User: The site on this bacterial CheW-like domain-containing protein mixes many acidic side chains with a few basic and hydrophobic ones. How can an antibody Fv cover it while compensating for the water those charges lose?

Target: MKKEIRIRLKNRAIAMAQEPGQKKAASATIGVIAFTLAAETYAIESVFVREVYPLRDFTALPGVPPYIFGIINVRGQILPVVDLKKFFNLPEKGLGDLNRVIILYDDQMEFGILADVVHGTQDIEPEDILTVPPTVTGIGEEYLKGVTKERLIVLNAERLLCDKSIVVNEEAN

Starting Fv: VH: QVQLVQSGAEVKKPGASVKVSCKAFGYTFTDYNLHWVRQAPGQGLEWVGWIKPYSGTTRYAQKFQGRVTMTRDTSISTAYMELSRLRSDDTAVYYCAREGYKQPRALASWGQGTMVTVSS VL: DIQMTQSPSSVSASVGDRVTIACQASKYISNFLNWYQQRPGKAPQLLIYKASSLQSGVPSRFSGSGSGTDFTLTINSLQPEDFATYYCQQVYYQPHTFGGGTKLEIK

Modelled complex:
Amino acid sequence: MKKEIRIRLKNRAIAMAQEPGQKKAASATIGVIAFTLAAETYAIESVFVREVYPLRDFTALPGVPPYIFGIINVRGQILPVVDLKKFFNLPEKGLGDLNRVIILYDDQMEFGILADVVHGTQDIEPEDILTVPPTVTGIGEEYLKGVTKERLIVLNAERLLCDKSIVVNEEAN
Amino acid sequence: QVQLVQSGAEVKKPGASVKVSCKAFGYTFTDYNLHWVRQAPGQGLEWVGWIKPYSGTTRYAQKFQGRVTMTRDTSISTAYMELSRLRSDDTAVYYCAREGYKQPRALASWGQGTMVTVSS
Amino acid sequence: DIQMTQSPSSVSASVGDRVTIACQASKYISNFLNWYQQRPGKAPQLLIYKASSLQSGVPSRFSGSGSGTDFTLTINSLQPEDFATYYCQQVYYQPHTFGGGTKLEIK
């Protein structure tokens, strides 16, 4: 039973990684970046993603909330990096050799989020994103757009980009 | 001052290919996405696709998939759009445009446009 | 593809008038809508991004409003240089799609 469930989830993940049916009726899609965090697959709308940056060097900051992983330097720009596992109180896993930073931005805010593995971009239909109770994911409803049938957890990047608790109180001058 | 300078007008026959260049000045070329937008004579604007110059990642509108290729040469801060198997309804001005600072998908800086004419 | 319907397709107005241009998306696009101005023979220029945010250097007589599917560009106190074609663009769905344009003519 558990092995059969893992096989079905793996097969659905493979099907989702395949290009969407381009020969179907012209259905509107949104672009997302899919990534692994704590053994679950998450996605963020690519509208809010500036770039995916390899985690090479970072500087830890004293006196910040635990979910602030540190800062990075992206071609001269200093950006804070958020550990969403700690921000959402999810199970912790150590960093691997494939760690990446997904840089989120809009006109007000810019910061990185730590990802275990970045799977790349894919197109999804917004109608496939189902609203779920917080008990399904352990993540507050305000931080989710929803979950797909294949258990792709779509985060609300707009809410993250406006969240005051992510703001670092001290500015580097 | 951001400036995008495009290659000159092209006249092509049906079935040929065209490659339009877009050279960037006044900013770090790899930091911003570039889009291509076309406008047929007397018509509106049509999005063709975009490229991330840092990685070379592209996205194309479905109607151009298989006929358009967007590339860049980061050593000379230049993006390219190649359109193959041209037909008369590809006649248009082709613009490159850059996203604004912290303005995702908003096209704040535009090239002057390149007229591509496809006629037999 | 998302259809973006602009209305009116053209409008004639006098200097000093208030002009309103509507843009309707065929699906929910949140606030991911941009407005562009294109003067004859020129490349388009960004006016408004994210439905209501004014681009730097754009006069304050321009404003944008709306969310979801219905959006509006308003020009207060029309000036002679505002003679142009205006396009909305949604950037929530791929492909990014433009409205058909609204040609603003000075009486």

Expert: All structures and outcomes here come from computational prediction, not measurement, and real binding may differ. Numbering is sequential along each chain, and each design is compared with the parent, the best design so far.

User: What happens with heavy arginine 59 to lysine in CDR-H2, plus light tyrosine 93 to histidine in CDR-L3?

Expert: The pair is expected to hurt, so the start remains the parent. Neither design can be placed reliably on the target, leaving no contacts to explain the difference.

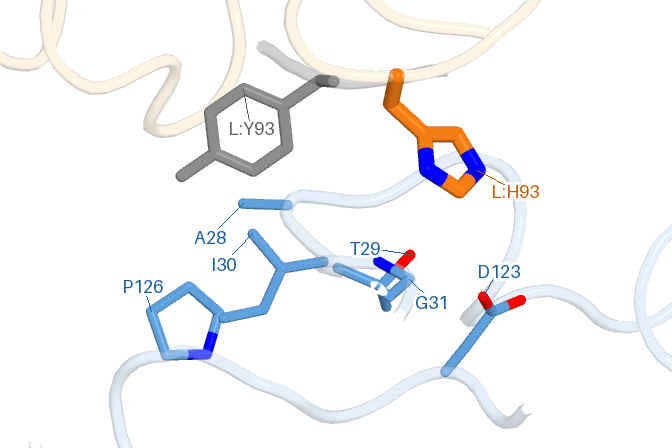
Light tyrosine 93 (gray) to histidine (orange), with target Ala28, Thr29, Ile30 and Pro126 in blue. These views use one predicted model apiece and draw its polar contacts as dashes; the text follows the consensus of the predictions, so the two can differ.

User: And light glutamine 94 to tyrosine, in CDR-L3?

Expert: This is expected to help, and it becomes the parent. The Fv now takes a defined position, with light Tyr94 lying against target Gly31 and sharing a backbone hydrogen bond with target Thr29. Glutamine has the same backbone, so the gain may come from a flat ring fitting over the glycine.

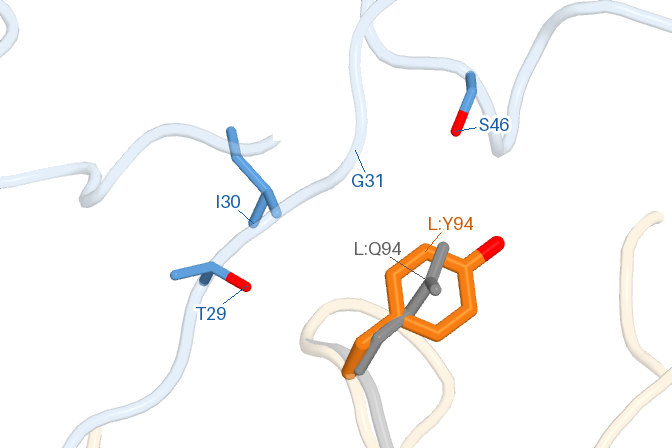
Light glutamine 94 to tyrosine, beside target Thr29 and Gly31.

User: What about light lysine 27 to glutamine, in CDR-L1?

Expert: It is expected to hurt badly. Light Lys27 forms a salt bridge with target Glu127, and with glutamine the placement becomes uncertain. Glutamine is polar but neutral, which suggests that the charge matters.

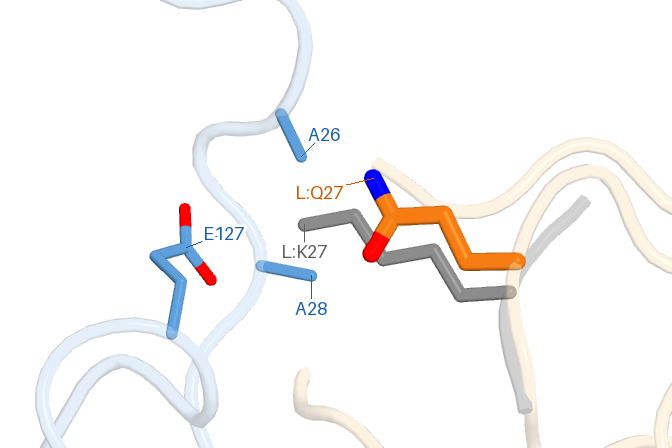
Light lysine 27 to glutamine, near target Ala28 and Glu127.

User: How does light tyrosine 92 to asparagine fare, in CDR-L3?

Expert: That should hurt greatly. Light Tyr92 rests against target Ile30 and Glu45 and hydrogen-bonds to the latter, whereas the variant has no dependable binding mode. Asparagine is probably too short to do both jobs.

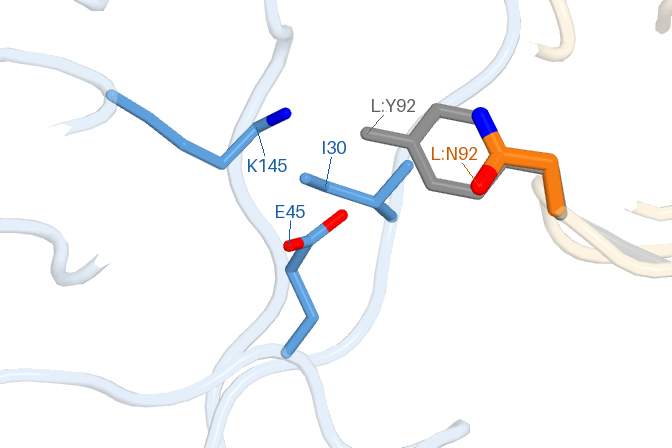
Light tyrosine 92 to asparagine, overlaid on the parent's pose, with target Ile30, Glu45 and Lys145.

User: And heavy aspartate 31 to proline, in CDR-H1?

Expert: Proline is expected to hurt. Heavy Asp31 pairs with target Arg75, and the variant cannot be positioned with confidence. Losing the salt bridge is a likely cause, though proline may also distort the loop.

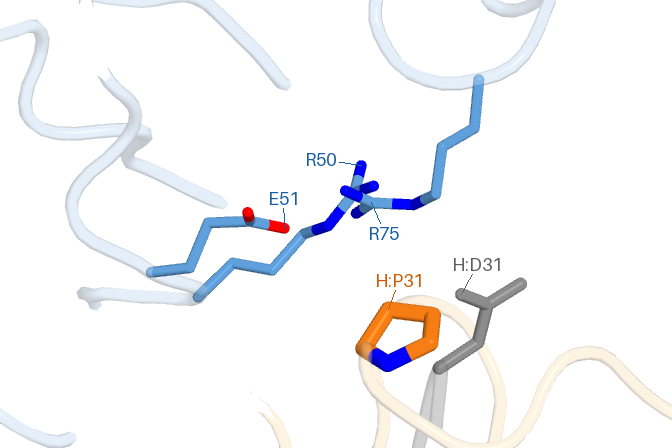
Heavy aspartate 31 to proline, near target Arg50, Glu51 and Arg75.

User: What about heavy tyrosine 54 to leucine with heavy arginine 59 to tyrosine, both in CDR-H2?

Expert: Little change is expected, and the parent stays. Heavy Tyr54 only grazes target Arg75, and leucine finds no lasting partner. Heavy Tyr59 trades arginine's salt bridge with target Asp123 for a hydrogen bond and packing, which may compensate. Elsewhere, some packing against target Val47, Asp107 and Glu110 disappears.

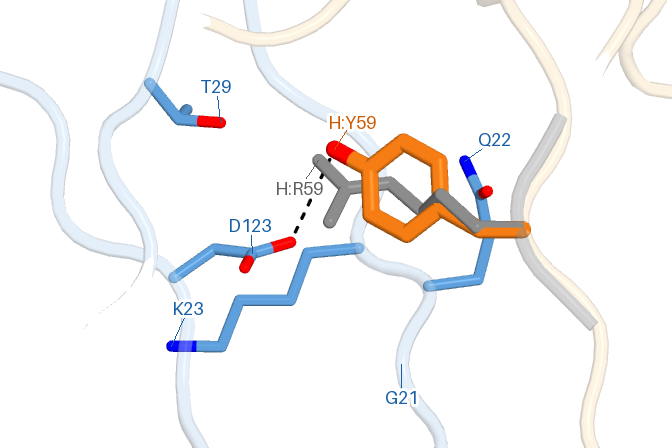
Heavy arginine 59 to tyrosine, with the parent overlaid on the new pose, near target Thr29 and Asp123.

User: And heavy serine 55 to leucine in CDR-H2, with heavy lysine 102 to glycine in CDR-H3?

Expert: Together they are expected to hurt severely, and no reliable complex emerges. Heavy Ser55 has no consistent contact, but heavy Lys102 makes a salt bridge with target Glu110 and a backbone hydrogen bond with target Asp107. Glycine removes the charge and may loosen the loop, although the leucine could also contribute.

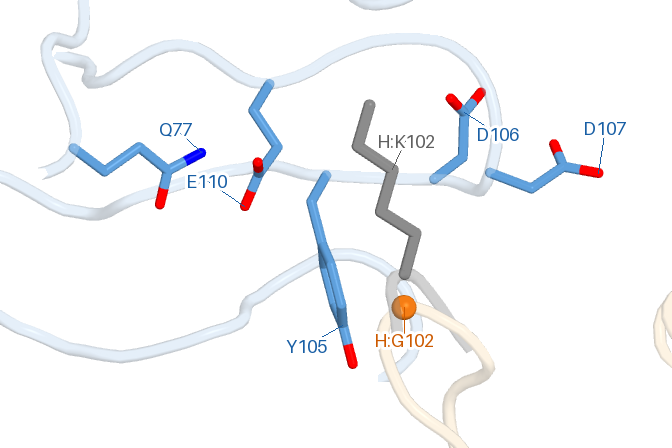
Heavy lysine 102 to glycine, beside target Asp107 and Glu110.

User: What follows from heavy arginine 59 to leucine, plus light asparagine 31 to arginine in CDR-L1?

Expert: This design is expected to hurt a great deal, and its placement is unresolved. In the parent, heavy Arg59 pairs with target Asp123, while light Asn31 just brushes target Glu158. Unlike tyrosine, leucine offers that aspartate no hydrogen bond, a plausible cost that cannot be separated from the light replacement.

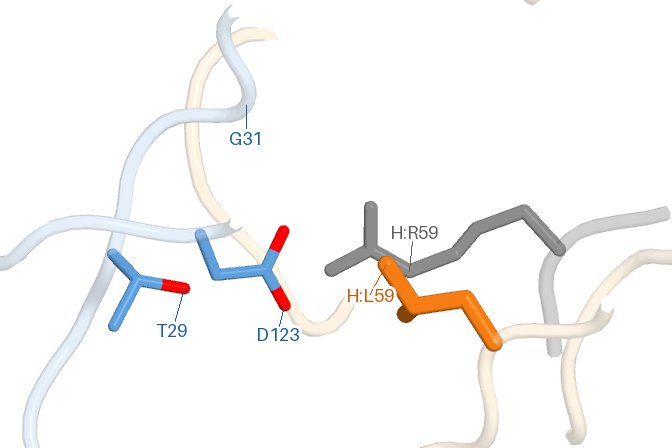
Heavy arginine 59 to leucine, near target Thr29, Gly31 and Asp123.

User: How about heavy proline 104 to leucine in CDR-H3, with light serine 30 to glutamate in CDR-L1?

Expert: The combination is expected to help, and both carry forward. Heavy Leu104 keeps proline's contacts with target Val47 and Tyr105 and adds target Asp106. Light Ser30 hardly reaches target Glu158, while glutamate bridges to target Lys145, despite sitting near the like charges of target Glu45 and Glu158. Either replacement could supply the gain. Light Tyr28 also meets target Lys10, but salt bridges vanish from heavy Lys102 to target Glu110 and from light Lys50 to target Asp106.

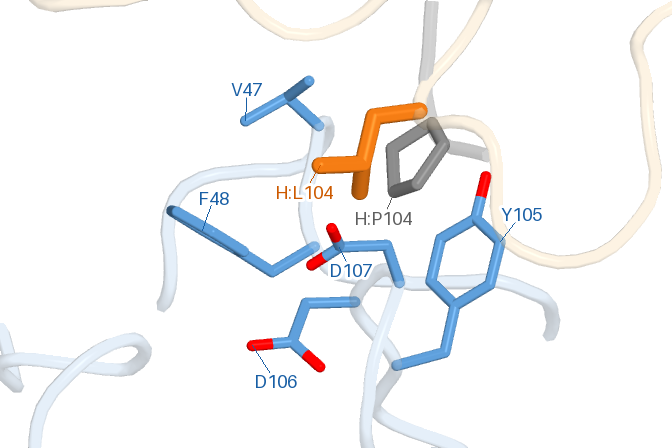
Heavy proline 104 to leucine, with target Val47, Tyr105 and Asp106.

User: And heavy lysine 102 to arginine, with light serine 53 to arginine in CDR-L2?

Expert: These are expected to help, giving a new parent. Heavy Arg102 retains packing against target Tyr105, Asp107 and Met109, restores the bridge to target Glu110, and hydrogen-bonds to the target backbone at Gln108 instead of Asp107. Light Arg53 turns serine's glancing contact with target Asp107 into a salt bridge, while light Tyr28 leaves target Lys10. Long, positive side chains seem to suit this acidic patch, though neither is tested alone.

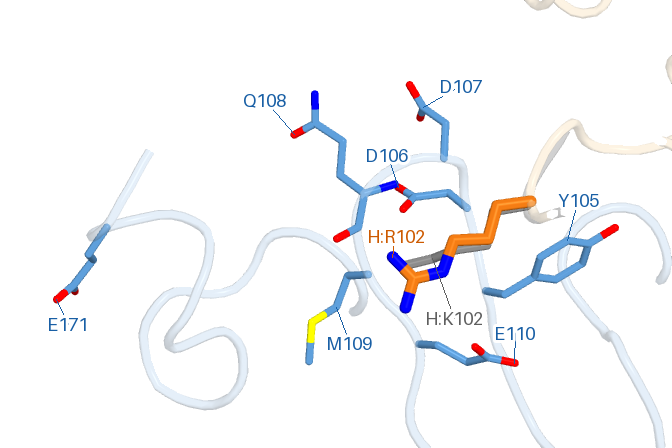
Heavy lysine 102 to arginine, among target Asp107, Gln108, Met109 and Glu110.

User: What about light tyrosine 93 to isoleucine with light tyrosine 94 to phenylalanine?

Expert: Expect them to hurt substantially. Light Tyr93 spreads over target Ala28, Thr29, Ile30 and Pro126, and light Tyr94 holds its backbone bond to target Thr29. The variant has no trustworthy placement. Branched isoleucine may fit that surface poorly, or the lost hydroxyls may matter.

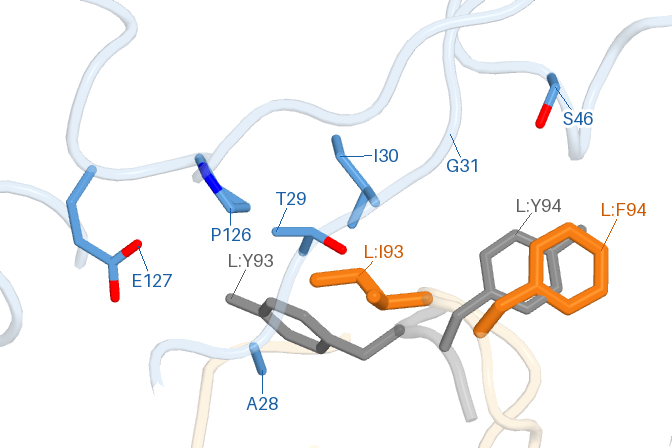
Light tyrosine 93 to isoleucine and tyrosine 94 to phenylalanine, overlaid on the parent's pose, with target Thr29, Ile30 and Pro126.

User: And heavy aspartate 31 to glycine, with light tyrosine 28 to aspartate in CDR-L1?

Expert: They are expected to hurt sharply, leaving the complex ill defined. Light Tyr28 has no stable contact to lose, but glycine, like proline earlier, removes heavy Asp31's bridge to target Arg75. Adding a light-chain aspartate near an acidic target may also cost something.

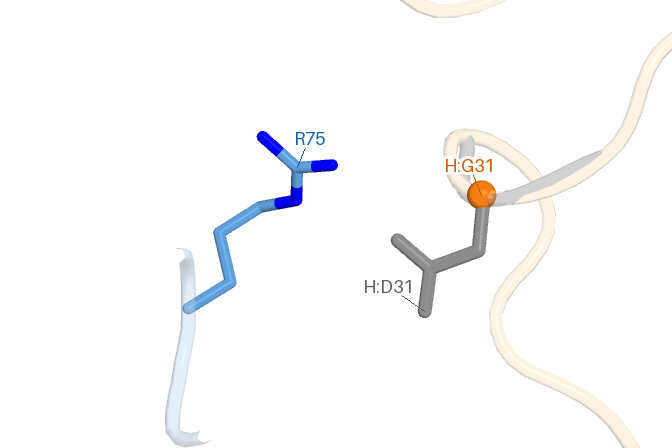
Heavy aspartate 31 to glycine, overlaid on the parent's pose, beside target Arg75.

User: What happens with heavy leucine 104 to proline and light tyrosine 28 to tryptophan?

Expert: This pair is expected to help, and both enter the parent. Heavy Pro104 touches target Val47, Tyr105 and Asp106 just as leucine does, and neither ring at light 28 engages the target steadily, so local contacts don't explain the gain. Elsewhere, heavy Lys52 hydrogen-bonds to target Arg50's backbone, heavy Glu99 bonds to target Tyr105, and heavy Tyr54 settles against target Arg75. Heavy Arg102 loses target Tyr105, and heavy Arg105 loses its bond to target Ser46's backbone. The interface may have shifted subtly.

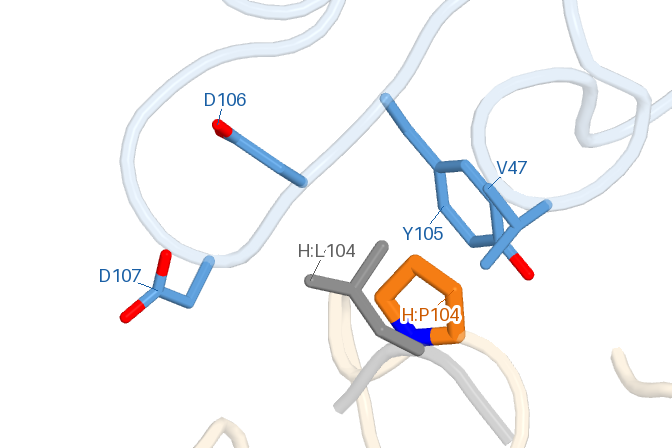
Heavy leucine 104 to proline, with target Val47, Tyr105 and Asp106.

User: And heavy tyrosine 54 to lysine with light tyrosine 93 to leucine?

Expert: That is expected to hurt considerably, and the Fv sits differently. Heavy Lys54 loses the contact with target Arg75, perhaps through charge repulsion. Light Leu93 meets target Ile33 instead of tyrosine's patch around target Ile30 and Pro126. Either replacement could drive the move.

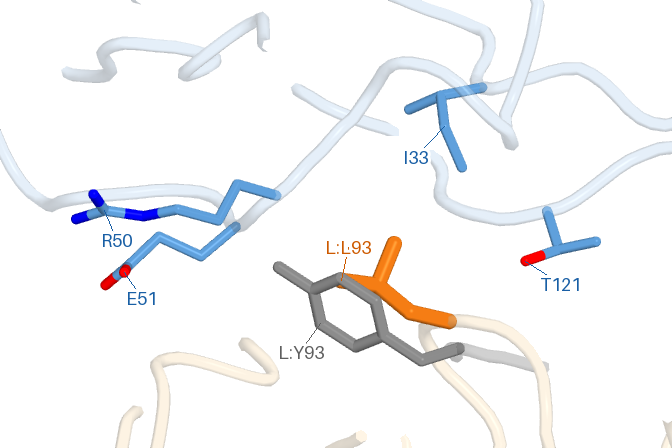
Light tyrosine 93 to leucine, with the parent overlaid on the new pose, near target Ile33, Arg50 and Glu51.

User: How about heavy arginine 102 to lysine with light arginine 53 to leucine?

Expert: The two are expected to hurt badly, so the parent stands. Heavy Lys102 keeps the backbone bond that arginine makes with target Asp107 in this parent, but loses target Met109 and the bridges to target Glu110 and Glu170. Light Leu53 touches target Asp107 without balancing its charge. Light Tyr49 also loses that aspartate, and light Lys50 its bridge to target Glu158. Unpaired acids probably account for much of the decline.

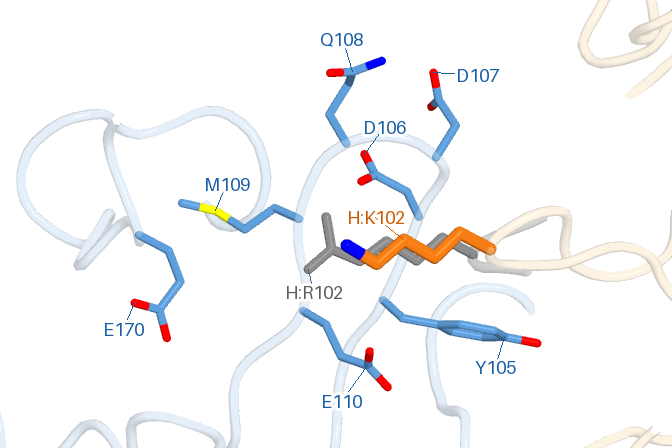
Heavy arginine 102 to lysine, among target Asp107, Met109, Glu110 and Glu170.

User: Which design is best overall, and what does this target want?

Expert: The current parent is best, and is predicted to be far better than the start. It carries heavy Arg102 and light Trp28, Glu30, Arg53 and Tyr94.

Its sequence: VH: QVQLVQSGAEVKKPGASVKVSCKAFGYTFTDYNLHWVRQAPGQGLEWVGWIKPYSGTTRYAQKFQGRVTMTRDTSISTAYMELSRLRSDDTAVYYCAREGYRQPRALASWGQGTMVTVSS VL: DIQMTQSPSSVSASVGDRVTIACQASKWIENFLNWYQQRPGKAPQLLIYKASRLQSGVPSRFSGSGSGTDFTLTINSLQPEDFATYYCQQVYYYPHTFGGGTKLEIK

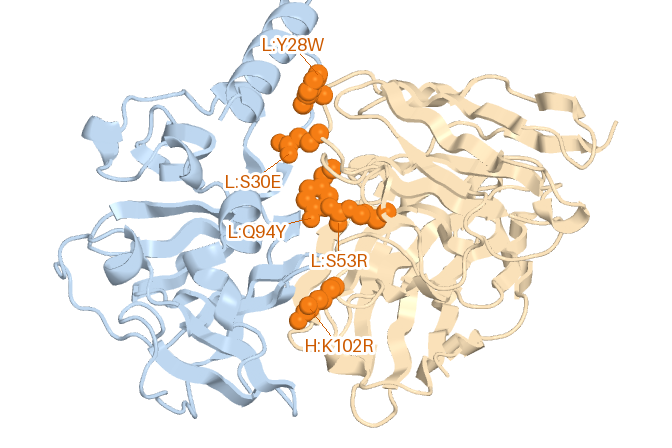
The whole final complex, with the target pale blue, the binder pale orange and side chains that differ from the start as orange spheres.

The predictions favor matched charges: arginines at heavy 102 and light 53, with light Lys50, facing the acidic stretch from target Asp106 to Glu110, light Lys27 facing target Glu127, and heavy Asp31 facing target Arg75. Opposite target Asp123, heavy 59 appears to suit arginine or tyrosine.

They also favor tyrosines at light 92, 93 and 94 along target Ala28 to Gly31, and nonpolar cover for target Val47 from light Phe32 and either proline or leucine at heavy 104. They argue against stripping the charge from light 27 or heavy 31 and against shrinking light Tyr92. With less certainty, since those replacements come in pairs, they disfavor aliphatic residues at light 93, glycine at heavy 102, and leucine opposite target Asp107 or Asp123.